# A minibinder for the sensor of an ECF-type sigma factor from Chitinophagaceae

Target sequence: MKRILPFVILFTLSFAYSTQAQRSQSEKIEALKIAFLTERLQLTSSEAQQFWPVYQSYQNEVKGLRVDRKDGDILENEEKLLAIKKKYRPSFEKVIGADKTSRLYQAEKDFRTVLIKRLRNQRKN

Starting binder sequence: SLSAIIYELEDMIDDAIEELFEIMQKMENNDDDDEEKKKEVNFLFDYLDRLEKKLKIVEEEAQ

Predicted structure:
Amino acid sequence: MKRILPFVILFTLSFAYSTQAQRSQSEKIEALKIAFLTERLQLTSSEAQQFWPVYQSYQNEVKGLRVDRKDGDILENEEKLLAIKKKYRPSFEKVIGADKTSRLYQAEKDFRTVLIKRLRNQRKN
Amino acid sequence: SLSAIIYELEDMIDDAIEELFEIMQKMENNDDDDEEKKKEVNFLFDYLDRLEKKLKIVEEEAQ
């Protein structure tokens, strides 16, 4: 028991290092999205500072919906997604305005297209 | 409904993108088993192409 403690500490540190490396890849995509949406929506520094916490909360709820729907209950999932979007629309409008909020969902689709094109270009090289 | 299908397709596309990012970075940093990783990358790009085509069709029907 007493001599196992150093190995547990080393194993725990090794696991944390692996987790951080995987998180670094996810953070790289998130950093690209932050830069892209900030530019595409023409957010000021003040708008970006207020927008990103709200956007992250919105994204967490959308991801939570994906985890909870397992059975392909298509109509219920559509209703829940619409409810989340309606819930967050006033919060987005308060921080970035109605015009930029109306362009948010297309900007998300544009980011995906750009990211896919970047990956395809890397494949050819 | 069509919106739910669009949502599912977009989620599947996002998952494929994340997997491609991971594999392609491993190929740049480590050359072992390159041929197997190349096959997996090709499969994922073909899969991604099919998902994008389906998404386009469903989005056009939703208009």

Nothing here was measured: the structures and all effects on binding are predictions.

## The binder's N-terminus and the second helix

The S1N mutant was predicted to come out level with the parent sequence, at this stage the starting binder. S1 had hydrogen-bonded to target E78, whereas the asparagine rested against target L75. Either the new contact made up for the old, or neither mattered much. S1 was retained.

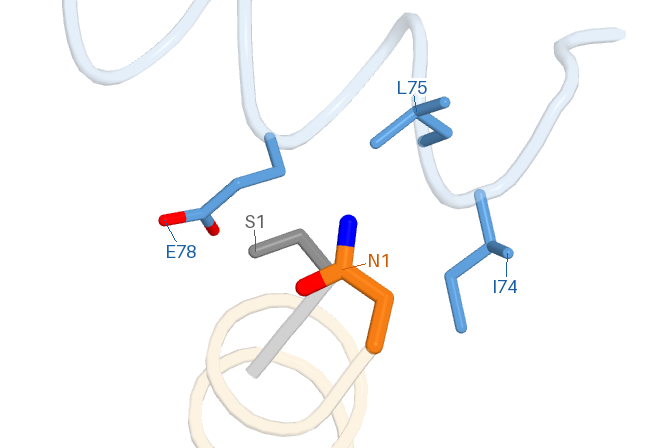
S1N beside target I74, L75 and E78, with the old side chain gray, the new one orange and target residues blue. Each close-up shows one of several predicted models, with close polar atoms joined by dashes; a bond that most other predictions lack is treated as absent in the text.

With F45Y, in the second helix, predicted binding suffered. F45 had lain against target L119, R120 and R123. The tyrosine stayed on L119 and R123 and hydrogen-bonded to their backbone, but left R120. Binder D46 gained a salt bridge to R123, while binder M24 lost its packing there. Accommodating the hydroxyl may have cost more in fit than the polar contacts repaid, and F45 stayed.

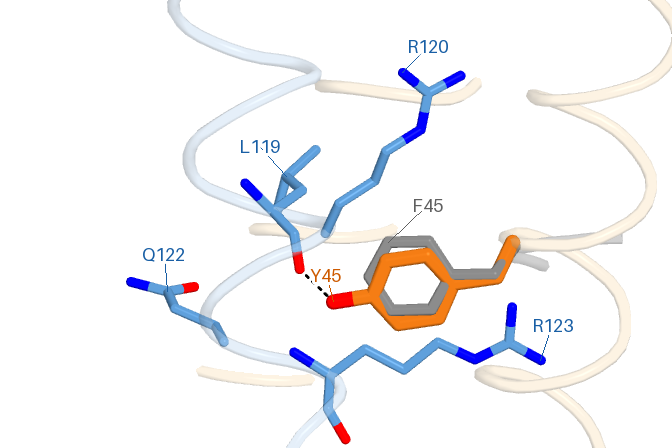
F45Y with target L119, R120, Q122 and R123.

For S3D, the prediction was no change in affinity. A hydrogen bond from S3 to target E78 gave way to an aspartate close to that same acid. Like charges would normally be unwelcome, but near the end of a helix there may have been enough water to screen them. The substitution was not kept.

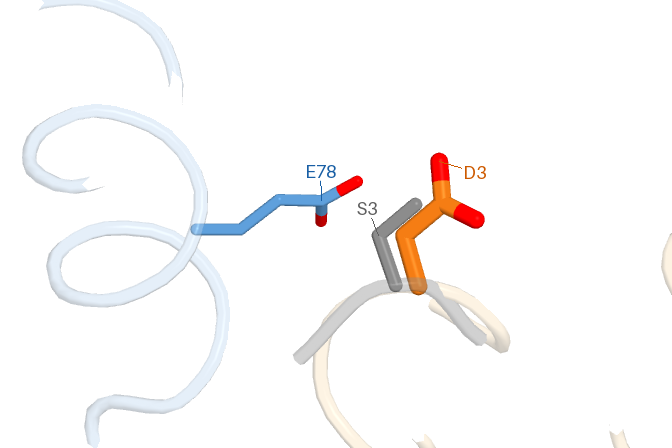
S3D next to target E78.

## Around the target's arginines

E10R was expected to fall behind the parent sequence. E10, in the first helix, had both packed against target R112 and formed a salt bridge with it. Arginine preserved the packing but set one positive charge beside another, a likely reason for the loss. E10 remained.

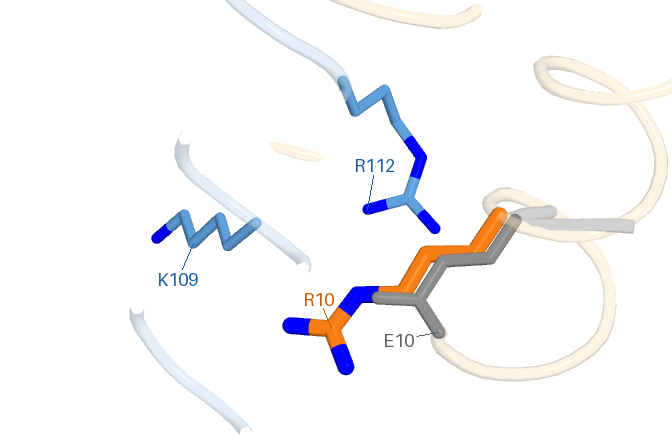
E10R with target K109 and R112.

In the case of Y7E+N42R+F45Y, computed binding suffered badly, and the mutant was dropped. In the parent sequence, Y7 had covered target L81, N42 had hydrogen-bonded to target R123, and F45 had sat on the patch around target L119. The mutant could not be placed reliably, so its contacts were unknown. F45Y had already been unfavorable alone; putting an acid by a leucine and an arginine by an arginine may have added to the damage.

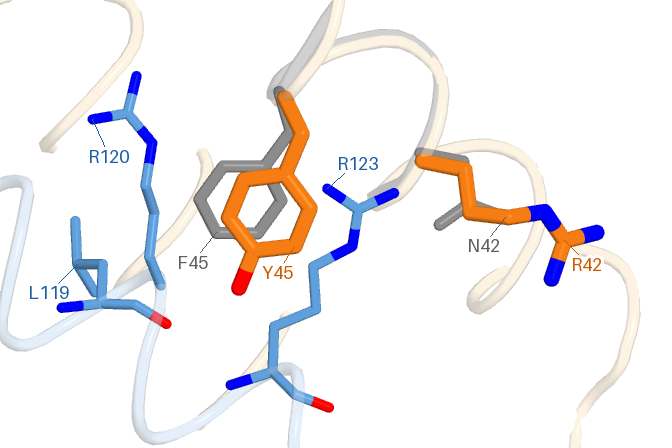
F45Y and N42R near target L119, R120 and R123, with the mutant laid onto the earlier design's pose.

S1R+E10D+E18K gave a predicted loss of affinity. R1 gave up the hydrogen bond to target E78 and only grazed that residue and L75. D10 kept the salt bridge to target R112 and made a backbone hydrogen bond with it, but lacked the glutamate's packing. E18 had merely brushed target I29, while K18 brought a positive charge near target R66. Repulsion and the shorter acid were both plausible causes, but could not be separated. None was kept.

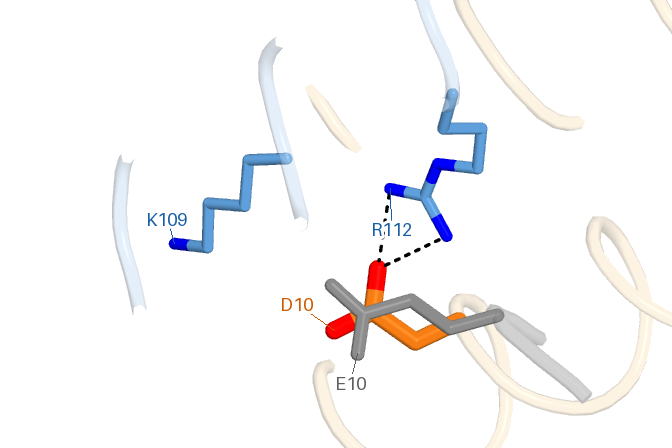
E10D with target K109 and R112.

## Along the first helix

Binder Q25H was predicted to come out ahead of the parent sequence. Both the glutamine and the histidine packed against the target's own Q25, near the far end of the first helix. A flat ring may have fitted better there, but the contacts did not explain the gain. This mutant became the parent sequence.

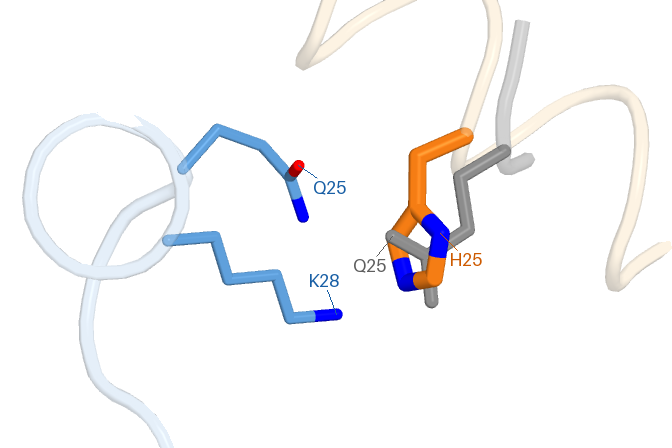
Binder Q25H beside target Q25 and K28.

As for E10N, modelled binding weakened. In this parent sequence, E10 formed salt bridges with target K109 and R112 and packed on the latter; the neutral asparagine offered only a hydrogen bond to R112. Contacts shifted elsewhere too: binder E18 gained a salt bridge to target R66, for example, while binder S1 and A4 let go of target E78. Together with E10R, this suggested that position 10 needed its negative charge, and the glutamate stayed.

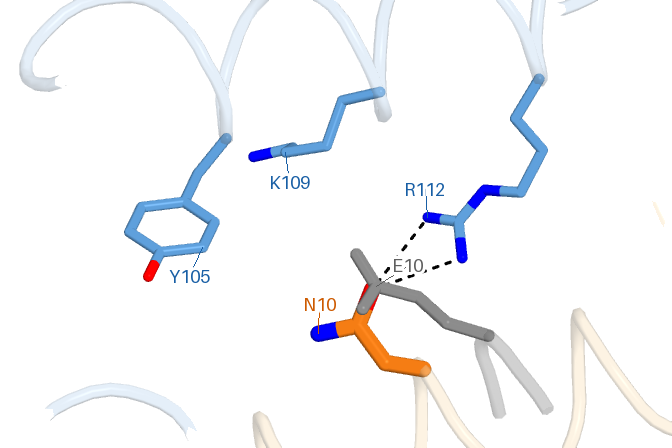
E10N with target Y105, K109 and R112.

For E8Y+M12L+I13M, the prediction was a gain of affinity. E8 had only skimmed target R69 and N77, whereas Y8 lay against target I74 and E78. M12 had lacked a consistent partner, but L12 packed on target R69, and M13 took over the contact of I13 with target R112. Binder Y7 also reached target L82, K85 and Y105, while S1 and S3 lost their hydrogen bonds to E78. Broader packing probably outweighed those losses, though no one substitution could be credited. All three were carried forward.

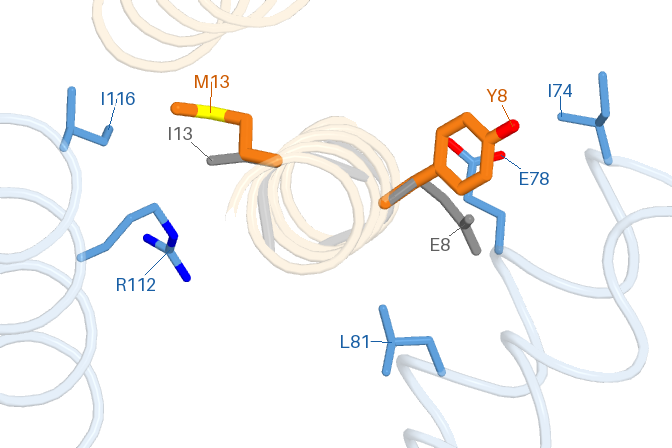
E8Y and I13M with target I74, E78, L81, R112 and I116, the old binder laid onto the new pose.

I5R was expected to outperform this new parent sequence. The isoleucine had hardly reached target E78, while the arginine packed against it and formed a salt bridge. A long, positive side chain appeared to suit this acidic spot on an otherwise largely basic surface, even though binder D11 lost its packing on target R66 and L81. R5 joined the parent sequence.

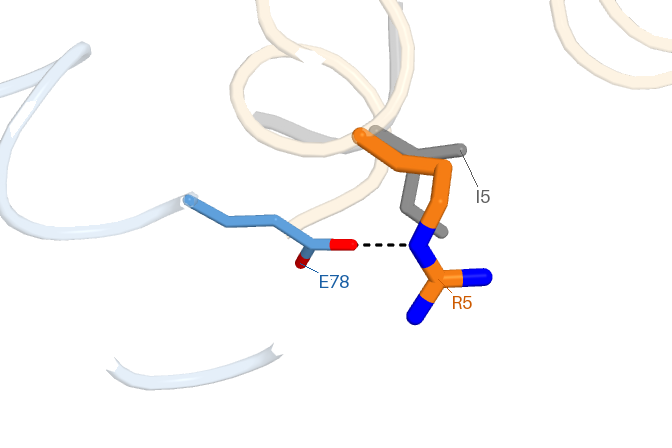
I5R next to target E78.

## The I116 and R66 regions of the target

With L48R, in the second helix, predicted binding declined. L48 was by then only lightly in touch with target I116. The arginine packed against that residue, but brought its charge close to target R120. Binder M24 and F45 gained packing, while I17 and L20 came off target L119 and E10 lost its salt bridge to target K109. Repulsion may have unsettled the wider interface, and the leucine was kept.

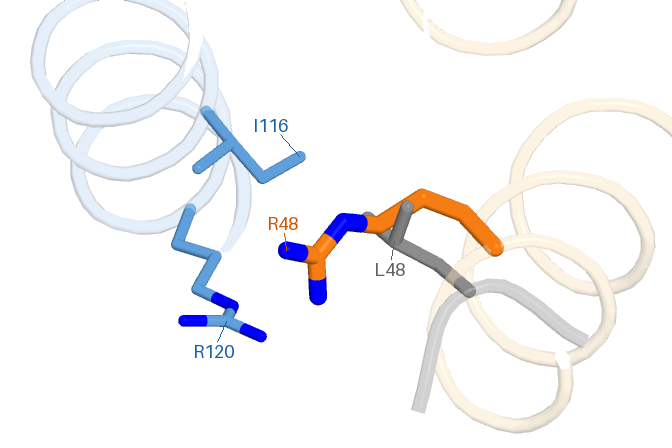
L48R with target I116 and R120.

D11N brought no appreciable change in computed affinity. The aspartate's salt bridges to target R66 and R69 were replaced by packing of the asparagine on target L81. Binder D15 also paired with those arginines in the parent sequence, which may have made this charge easier to spare than that of E10. D11 stayed.

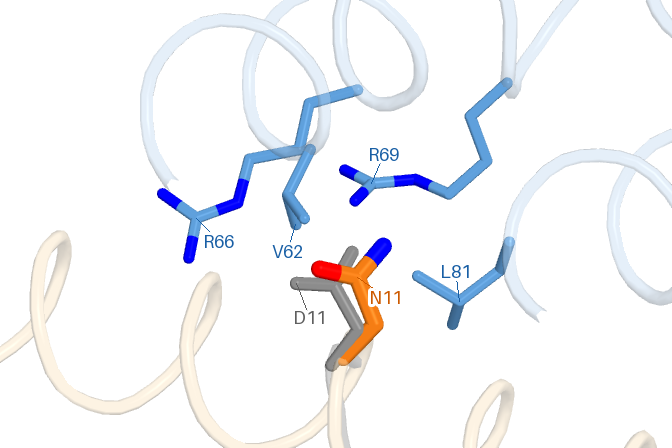
D11N among target V62, R66, R69 and L81.

L12I+D15E+N42G was predicted to finish level with the parent sequence. I12 packed on target R69 as the leucine had. E15 kept the packing on target R66 and the salt bridge to R69, but not the bridge to R66. G42 lost the hydrogen bond to target R123 and made only glancing contact. These losses seemed tolerable, although opposing effects could have cancelled. The mutant was not adopted.

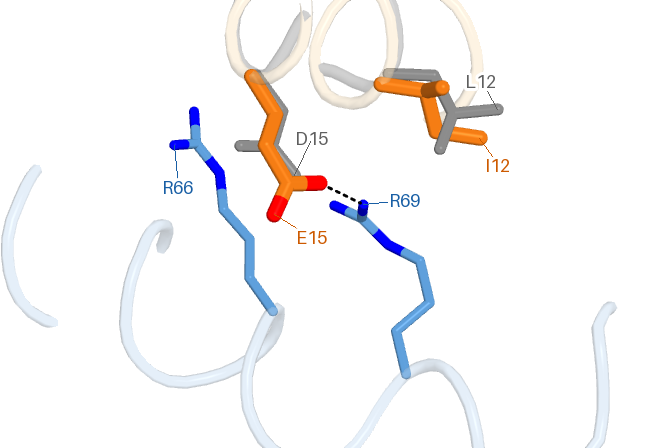
D15E and L12I with target R66 and R69.

## Near target R120 and Q25

On substituting D49E, predicted binding was essentially unaffected. D49 had formed a salt bridge with target R120, whereas the longer glutamate found no lasting partner. Elsewhere, binder H25 gained a hydrogen bond to target Q25. Binder E52 also paired with R120 in the parent sequence and may have made D49 partly redundant. The aspartate was retained.

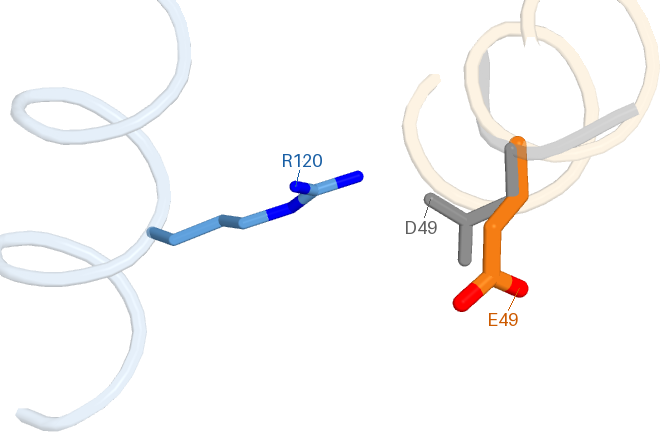
D49E beside target R120.

For E18L, the computed result was little change in affinity. The glutamate's salt bridge to target R66 was exchanged for leucine packing against target I29, and binder E22 gained a hydrogen bond to the backbone of target S26. Position 18 seemed able to use either a basic or a nonpolar neighbor to similar effect. E18 remained.

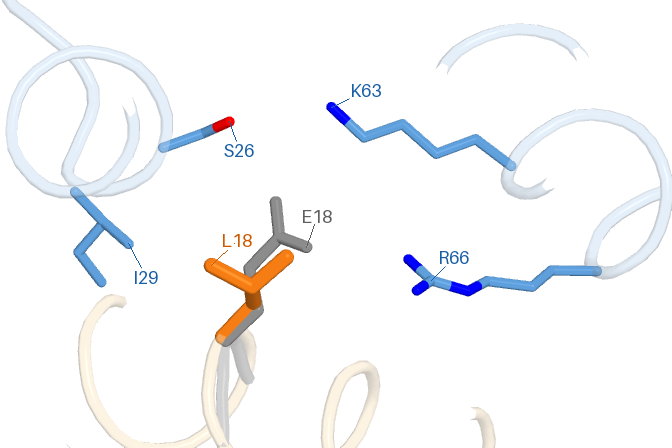
E18L among target S26, I29, K63 and R66.

D14L+L20E+H25K was predicted to fall far behind the parent sequence and was discarded. D14 had formed a salt bridge with target R112, L20 had packed on target L119, and H25 had rested on target Q25. No trustworthy bound arrangement emerged for the mutant. Removing an acid from beside an arginine and placing one against a leucine both looked unfavorable, but the blame could not be divided among the three substitutions.

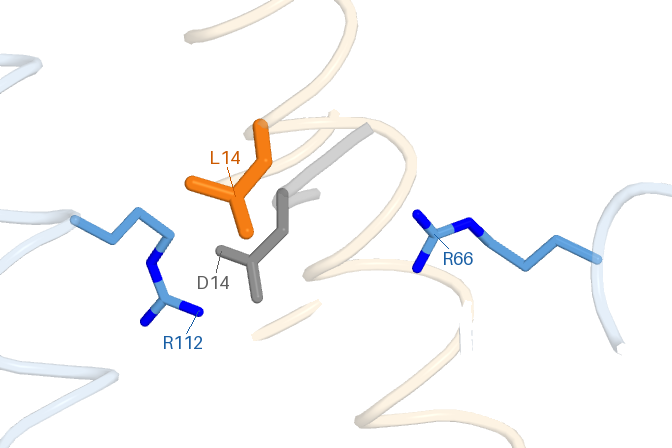
D14L with target R66 and R112.

## What this target wants from a binder

The best design carried I5R+E8Y+M12L+I13M+Q25H. It was predicted to bind far better than the starting binder, with a confidently modelled interface.

Final binder sequence: SLSARIYYLEDLMDDAIEELFEIMHKMENNDDDDEEKKKEVNFLFDYLDRLEKKLKIVEEEAQ

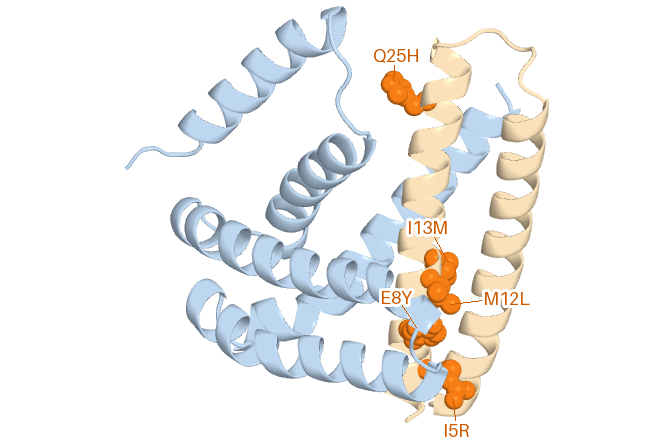
The whole final complex, with the target pale blue, the binder pale orange and side chains that differ from the start as orange spheres.

The predictions favored a binder that matched the target's charges. The clearest case was glutamate at binder position 10, facing target K109 and R112, with D14 also pairing with R112. Binder D11, D15 and E18 met target R66 and R69, and D49 and E52 met target R120, although D11, E18 and D49 could each be replaced at little predicted cost. Target E78 called for the opposite charge, supplied by arginine at position 5.

Alongside these charges, the models favored broad packing. Binder I17, L20, F21 and F45 covered the nonpolar patch around target L115, I116 and L119, with phenylalanine preferred to tyrosine at 45. Y7 lay over target L81 and L82, histidine was preferred to glutamine at 25, and Y8, L12 and M13 were favored as a set.

The predictions argued against positive charges beside the target's arginines, as at binder positions 10 and 48, and against neutralizing E10. Mutants that put acids in place of Y7 or L20 fared very poorly, though always in company with other substitutions. The changes tried singly at S1 and S3 made little predicted difference.